Interviewer: The target is a DUF2141 domain-containing protein from Alphaproteobacteria.

Its sequence: MKLITATAACIFALAVLSNGHAYADQVSLDVRVDNVRPDQGQVRVALYDESTWLGEPVIGQQIDSTGTSVTVRLLAPASGRYGLAAYQDINQDGRLNRNVLGMPSEPTAFSNDAPMNFGPPRFADAALDVSAPSQTVLTLR

The starting nanobody, numbered sequentially like the target: QVQLVESGGALVQPGGSLRLSCAASGFTSDPELMRWYRQAPGKEREWVAGMSNVFGGISYEDSVKGRFTISRDDARNTVYLQMNSLKPEDTAVYYCNVDDGREYWGQGTQVTVSS

Here is the predicted structure of the unmutated complex.
Amino acid sequence: MKLITATAACIFALAVLSNGHAYADQVSLDVRVDNVRPDQGQVRVALYDESTWLGEPVIGQQIDSTGTSVTVRLLAPASGRYGLAAYQDINQDGRLNRNVLGMPSEPTAFSNDAPMNFGPPRFADAALDVSAPSQTVLTLR
Amino acid sequence: QVQLVESGGALVQPGGSLRLSCAASGFTSDPELMRWYRQAPGKEREWVAGMSNVFGGISYEDSVKGRFTISRDDARNTVYLQMNSLKPEDTAVYYCNVDDGREYWGQGTQVTVSS
Repeated sequence: MKLITATAACIFALAVLSNGHAYADQVSLDVRVDNVRPDQGQVRVALYDESTWLGEPVIGQQIDSTGTSVTVRLLAPASGRYGLAAYQDINQDGRLNRNVLGMPSEPTAFSNDAPMNFGPPRFADAALDVSAPSQTVLTLR
Repeated sequence: QVQLVESGGALVQPGGSLRLSCAASGFTSDPELMRWYRQAPGKEREWVAGMSNVFGGISYEDSVKGRFTISRDDARNTVYLQMNSLKPEDTAVYYCNVDDGREYWGQGTQVTVSS
């Protein structure tokens, strides 16, 4: 005769701890970079928020220029407004080379194809709303 | 043989000012990013200020905006951090950091703001 006095009633306390509200919500962004010069250094892509636009990247990635198009994945730390910038480091020196007038001499790209009117683009022109996994294209010029 | 040497850390009263210097050597060209970090006792190292030689942007951590200024001399061998209106919360070891695809760190300089 088996007599089982079973009672483990601790399960209900753990259900509150299992909800996902405590975790950070990263958002993936796949960035395809077009018009790449193959086999010439690396393509460097950086994500910025408004407060750090073109200064300190939120996150960055680099990839070898193995074709005319390359793709990187960036993980934004939260939903928000971001801008993207990329360049191809053709001289493989880890920097954007500049001509004798101090202007960039290597190909660059910005989100929304934001214009470079005698200087870097404004964040407002480059801004993307990043709220769900998504894809975008930068075209080097 | 990249080398970064910070200097200028001192003991200072609240409201005071300091200028930190980072002498950089061994680079063959301008690095992509030049930065200051700090680490307070019992805390993780945190970014304070940076300048991009790629896109020309300068940016600051929110708590230092308007008080701290990052700059670089014309020869581009020295990075500065001008710190004004110092607070006890600014007490930390300050580190110079350079990134040219690989990060380089100095040994740090101590800043102490007595309350």

Designer: All structures and binding effects here are model predictions, with nothing measured.

Interviewer: The binder's S52, in CDR2, rests against the target's G55. What does S52L do?

Designer: The modelled interaction gets much weaker, and no reliable pose emerges. Leucine may be too bulky so near the target's backbone.

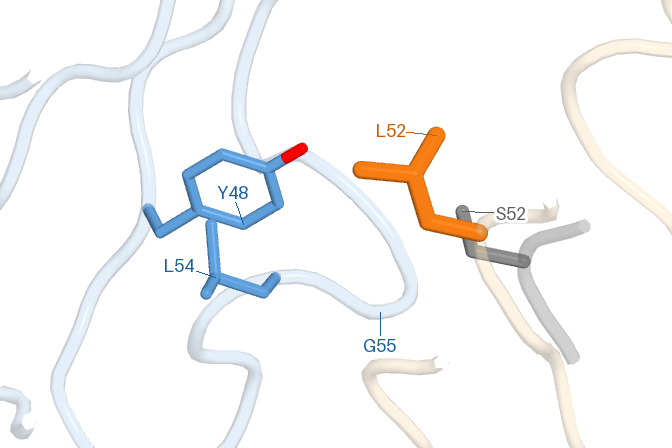
S52L beside target Y48, L54 and G55, with the old side chain gray, the new one orange and target residues blue. Throughout, dashed lines are the polar contacts of just the one model drawn; the text goes by what most predictions agree on, which may be fewer bonds.

Interviewer: What about N53Q? The asparagine has a backbone hydrogen bond to target R98.

Designer: Predicted binding is reduced, and the placement becomes uncertain. Glutamine could form the same backbone bond, so the contacts don't explain this.

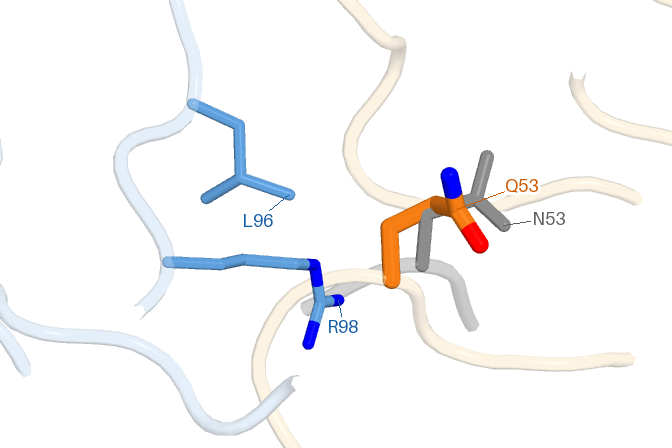
N53Q with target L96 and R98.

Interviewer: In CDR1, D30 lies against target R95 and forms a salt bridge with it. How does D30S fare?

Designer: It is expected to be a weaker binder. Serine only grazes R95, and losing the charge pair is the likely cost.

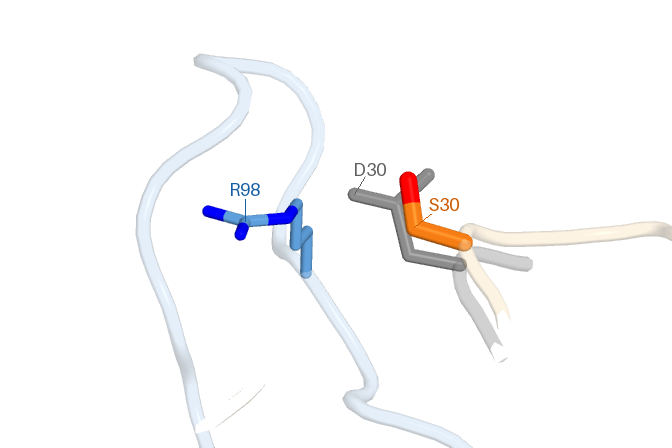
D30S with target R98, the old binder laid onto the new pose.

Interviewer: Take R35H, S52L and G57M together. On the target, the old residues respectively form a salt bridge with E56, touch G55 and share a backbone hydrogen bond with L54.

Designer: Predicted binding is sharply reduced, with no dependable pose. S52L is very damaging alone, so this says little about the other replacements.

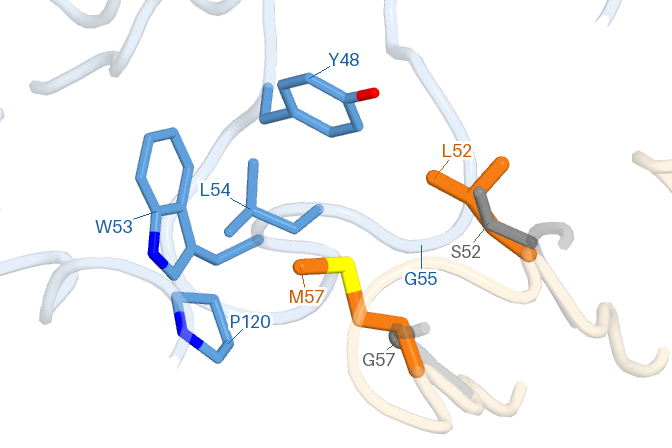
G57M and S52L laid onto the earlier pose, near target W53, L54 and G55.

Interviewer: And R35T alone, replacing the arginine paired with target E56?

Designer: That variant is predicted to bind far more weakly and cannot be placed with confidence. Threonine is short and neutral, which suggests the salt bridge is an important anchor.

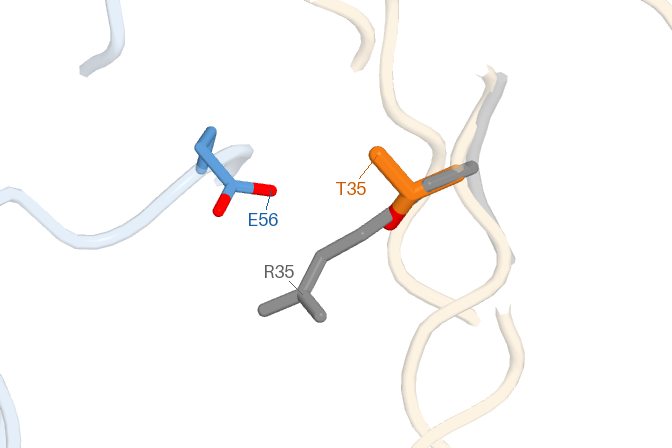
R35T laid onto the earlier pose, with target E56.

Interviewer: R35I with N53E changes both the partner of target E56 and the residue bonded to target R98. What happens?

Designer: The modelled interaction weakens greatly, leaving the pose unresolved. Isoleucine cannot pair with E56 either, though N53E may share the blame.

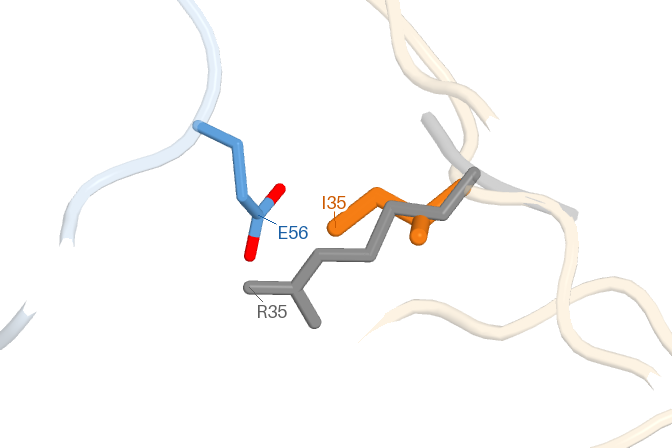
R35I laid onto the earlier pose, with target E56.

Interviewer: Next come S29K, F55W and D99K. S29 brushes target D93 and R95, F55 sits among target L54, A85, Y87 and F110, and D99, in CDR3, has no lasting contact.

Designer: Predicted binding is improved, and this becomes the working design. W55 keeps those neighbours, adds target A86, L96 and T108, and hydrogen-bonds to target Y48. K29 settles against target D93, while K99 has no steady partner. Better filling of a largely hydrophobic pocket may help, but no replacement is isolated.

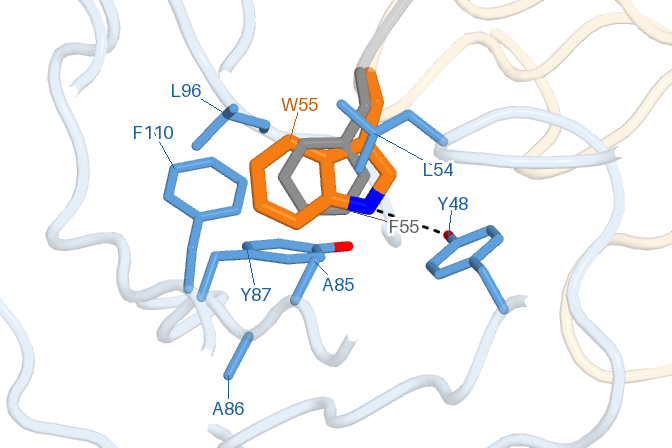
F55W among target Y48, L54, A85, Y87, L96 and F110.

Interviewer: On that background, what about G57Q, at the glycine whose backbone bonds to target L54?

Designer: The modelled interaction gets stronger, so Q57 is carried forward. It lies against L54, and the binder's framework W47 gains contact with target T52. A side chain here probably supplies packing surface that glycine lacks.

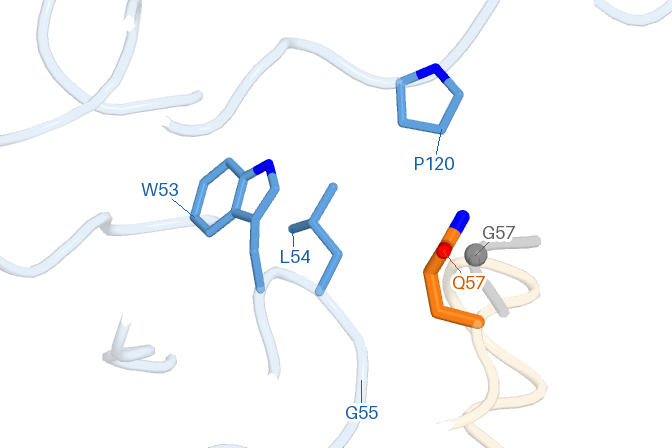
G57Q with target W53, L54, G55 and P120.

Interviewer: W55 occupies the pocket and bonds to target Y48. What follows from W55S?

Designer: A much weaker binder is expected, with no trustworthy pose. Small, polar serine presumably leaves the pocket empty.

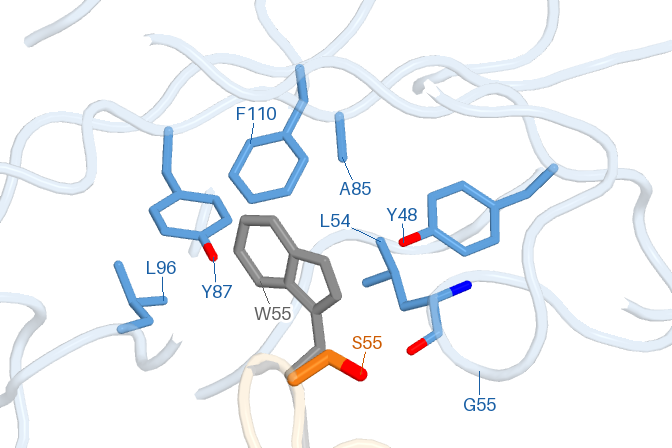
W55S laid onto the earlier pose, among target Y48, L54, Y87 and F110.

Interviewer: Consider E32D, W55F and Q57S. E32 leans on target R44 in a salt bridge, W55 fills the pocket, and Q57 touches target L54.

Designer: Predicted binding falls steeply. D32 loses the bridge, perhaps because aspartate is too short, and F55 lacks the bond to target Y48. S57 hydrogen-bonds to the target backbone at W53 and L54, but binder S59 loses its bond to the backbone of target E56. Any of these losses could contribute.

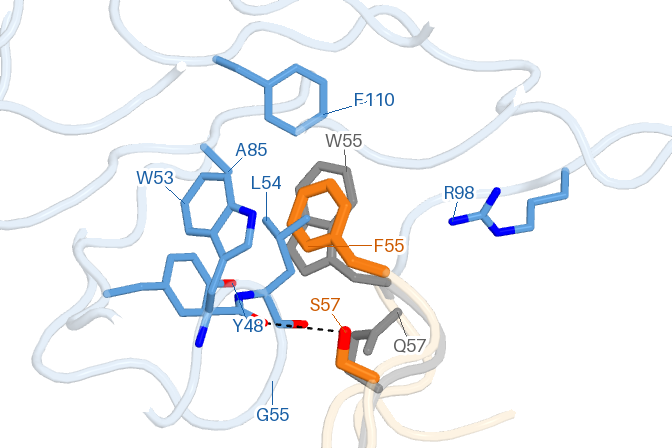
W55F and Q57S with target Y48, W53, L54, A85 and F110.

Interviewer: How about L33F, D100F and G101L? L33 rests on target P57. In CDR3, D100 skims target D93 and G94, and G101 skims target R44 and Q62.

Designer: This variant is predicted to bind much more weakly. F33 still meets P57, F100 finds no stable partner, and L101 touches D93. Hydrophobic bulk may suit this charged area poorly, but the contacts show no clear cause.

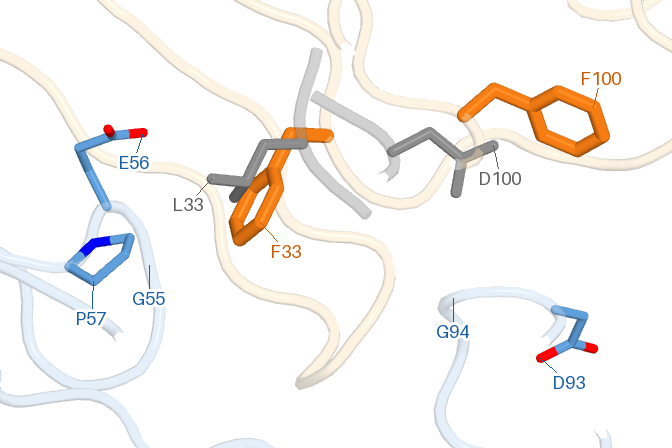
L33F and D100F with target E56, P57, D93 and G94.

Interviewer: Suppose W55F comes with G101F, changing the pocket residue and the glycine near target R44 and Q62.

Designer: The modelled interaction gets weaker. F101 makes only glancing contact, and F55 loses target Y48, A86, Y87 and T108, although binder K29 gains a salt bridge with target D93. A looser pocket fit is plausible, but the two effects can't be separated.

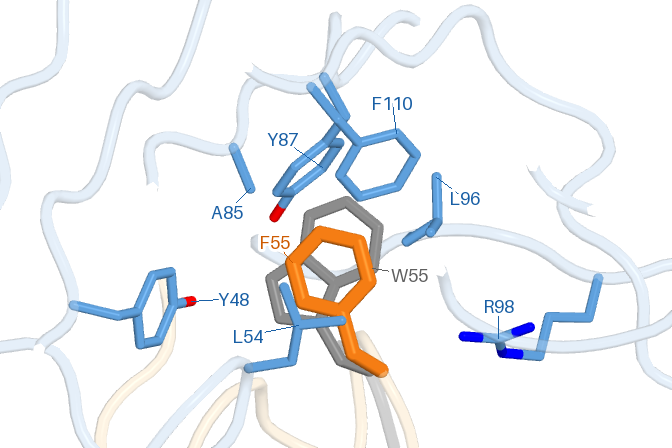
W55F among target Y48, L54, A85, Y87, L96 and F110.

Interviewer: What of D30Y, S59E and G101D? D30 contacts target R95, S59 touches target T52 and bonds to the backbone of E56, and G101 lies near target R44 and Q62.

Designer: Predicted binding is greatly reduced, and the pose is uncertain. One possibility is that the new E59 repels target E56, though either other replacement could matter.

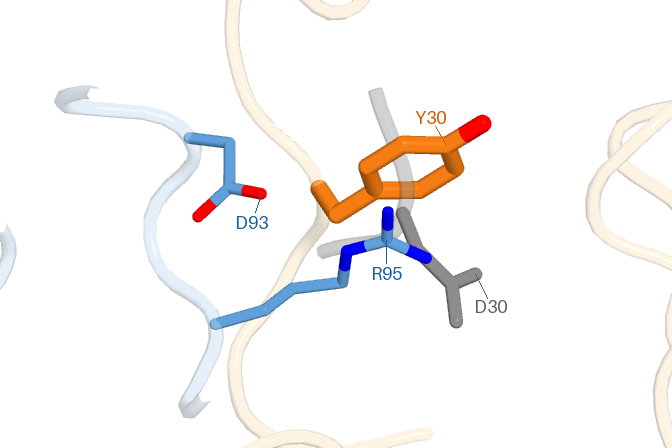
D30Y with target D93 and R95.

Interviewer: And E32Y alone, at the glutamate paired with target R44?

Designer: It is expected to be a far weaker binder, without a convincing pose. Tyrosine removes the charge and adds a bulky ring, so both lost attraction and crowding may contribute.

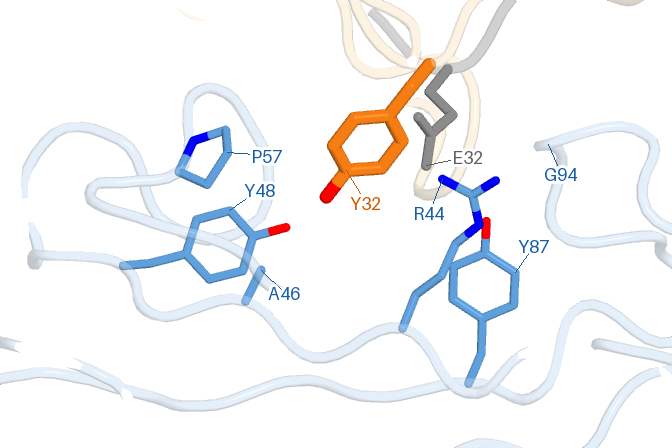
E32Y with target R44, Y48, P57 and Y87.

Interviewer: L33 touches target P57, and V54 sits against target Y87 and L96. What do L33A and V54M do together?

Designer: The modelled interaction becomes much weaker, and the binder has no reliable placement. Alanine may fall short of P57, or methionine may crowd the valine's site.

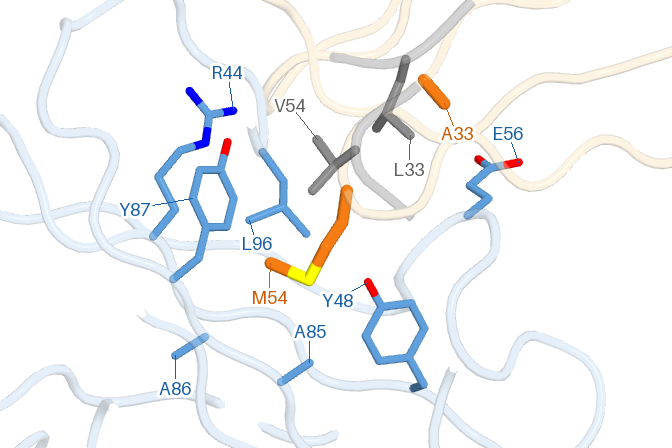
V54M and L33A with target R44, E56, Y87 and L96.

Interviewer: Then what about V54E, at that same valine beside target Y87 and L96?

Designer: It is predicted to bind more weakly. E54 touches and hydrogen-bonds to Y87 and makes a backbone bond to target R98, but loses L96. The new bonds probably don't repay the cost of putting a charge on a hydrophobic patch.

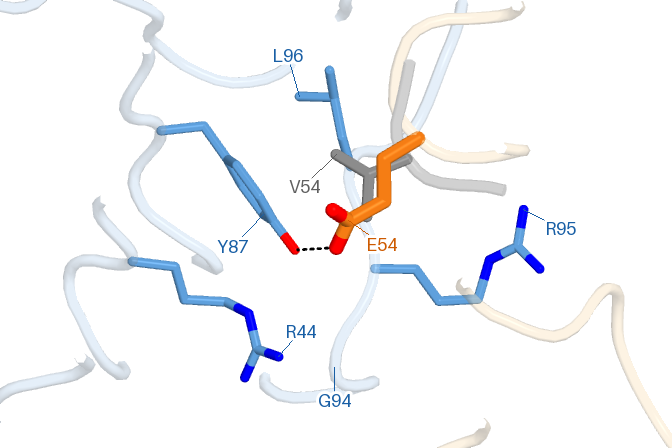
V54E with target R44, Y87 and L96.

Interviewer: How does D30W fare, replacing the aspartate against target R95?

Designer: Predicted binding is reduced. Tryptophan only brushes target D93 and R95, although binder D100 gains a salt bridge with target R44. A small acid seems to suit the spot beside R95 better than a large ring.

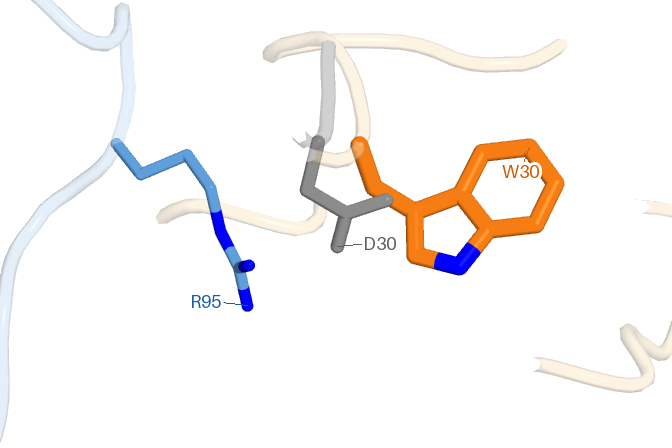
D30W with target R95.

Interviewer: Take N53L with W55Y. In the working design N53 has no persistent contact, while W55 fills the pocket and bonds to target Y48.

Designer: This variant is predicted to bind more tightly, and both replacements are kept. L53 has no steady partner, and Y55 touches just target L54, A85 and F110. Elsewhere, binder K29 forms a salt bridge with target D89, and binder D100 forms one with target R44 while approaching the like-charged D89. The local contacts don't explain the gain; a shift that favors these bridges might.

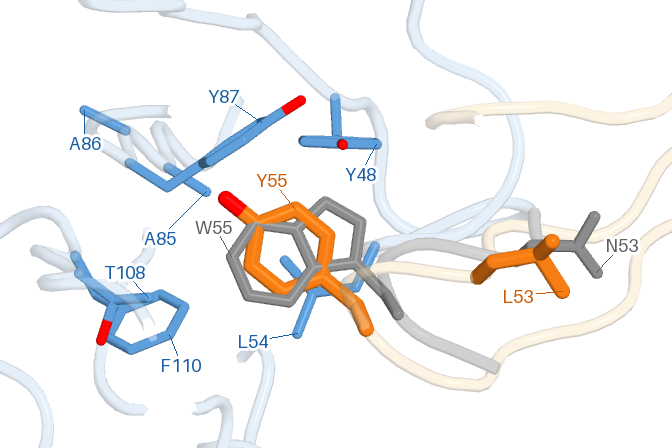
W55Y and N53L with target Y48, L54, A85, Y87 and F110.

Interviewer: Which design is best overall?

Designer: That one, which is expected to be a far stronger binder than the start. It carries S29K, N53L, F55Y, G57Q and D99K, and its interface is predicted with confidence.

Its sequence: QVQLVESGGALVQPGGSLRLSCAASGFTKDPELMRWYRQAPGKEREWVAGMSLVYGQISYEDSVKGRFTISRDDARNTVYLQMNSLKPEDTAVYYCNVKDGREYWGQGTQVTVSS

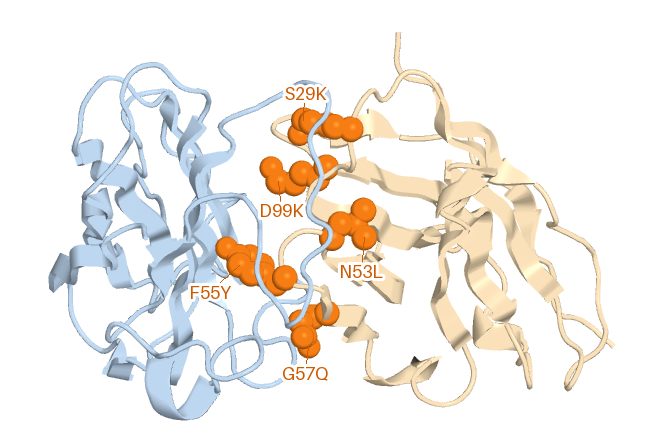
The whole final complex, with the target pale blue, the binder pale orange and side chains that differ from the start as orange spheres.

Interviewer: So what does this target want from a binder?

Designer: The predictions favor an aromatic ring at binder position 55, against target L54, A85 and F110. Tryptophan and tyrosine both appear in improved variants, though always with other replacements. Nearby, they favor hydrophobic V54 against target Y87, Q57 against target L54, and small S52 beside target G55.

They also favor long, complementary charges: binder E32 for target R44 and binder R35 for target E56, with aspartate retained at binder position 30. The binder's K29, L33, W47, S59 and D100 add contacts whose individual value is untested. The changes to avoid, as modelled, are removing those charges, shrinking position 55 to serine, adding bulk at 52 or 30, and putting an acid at 54.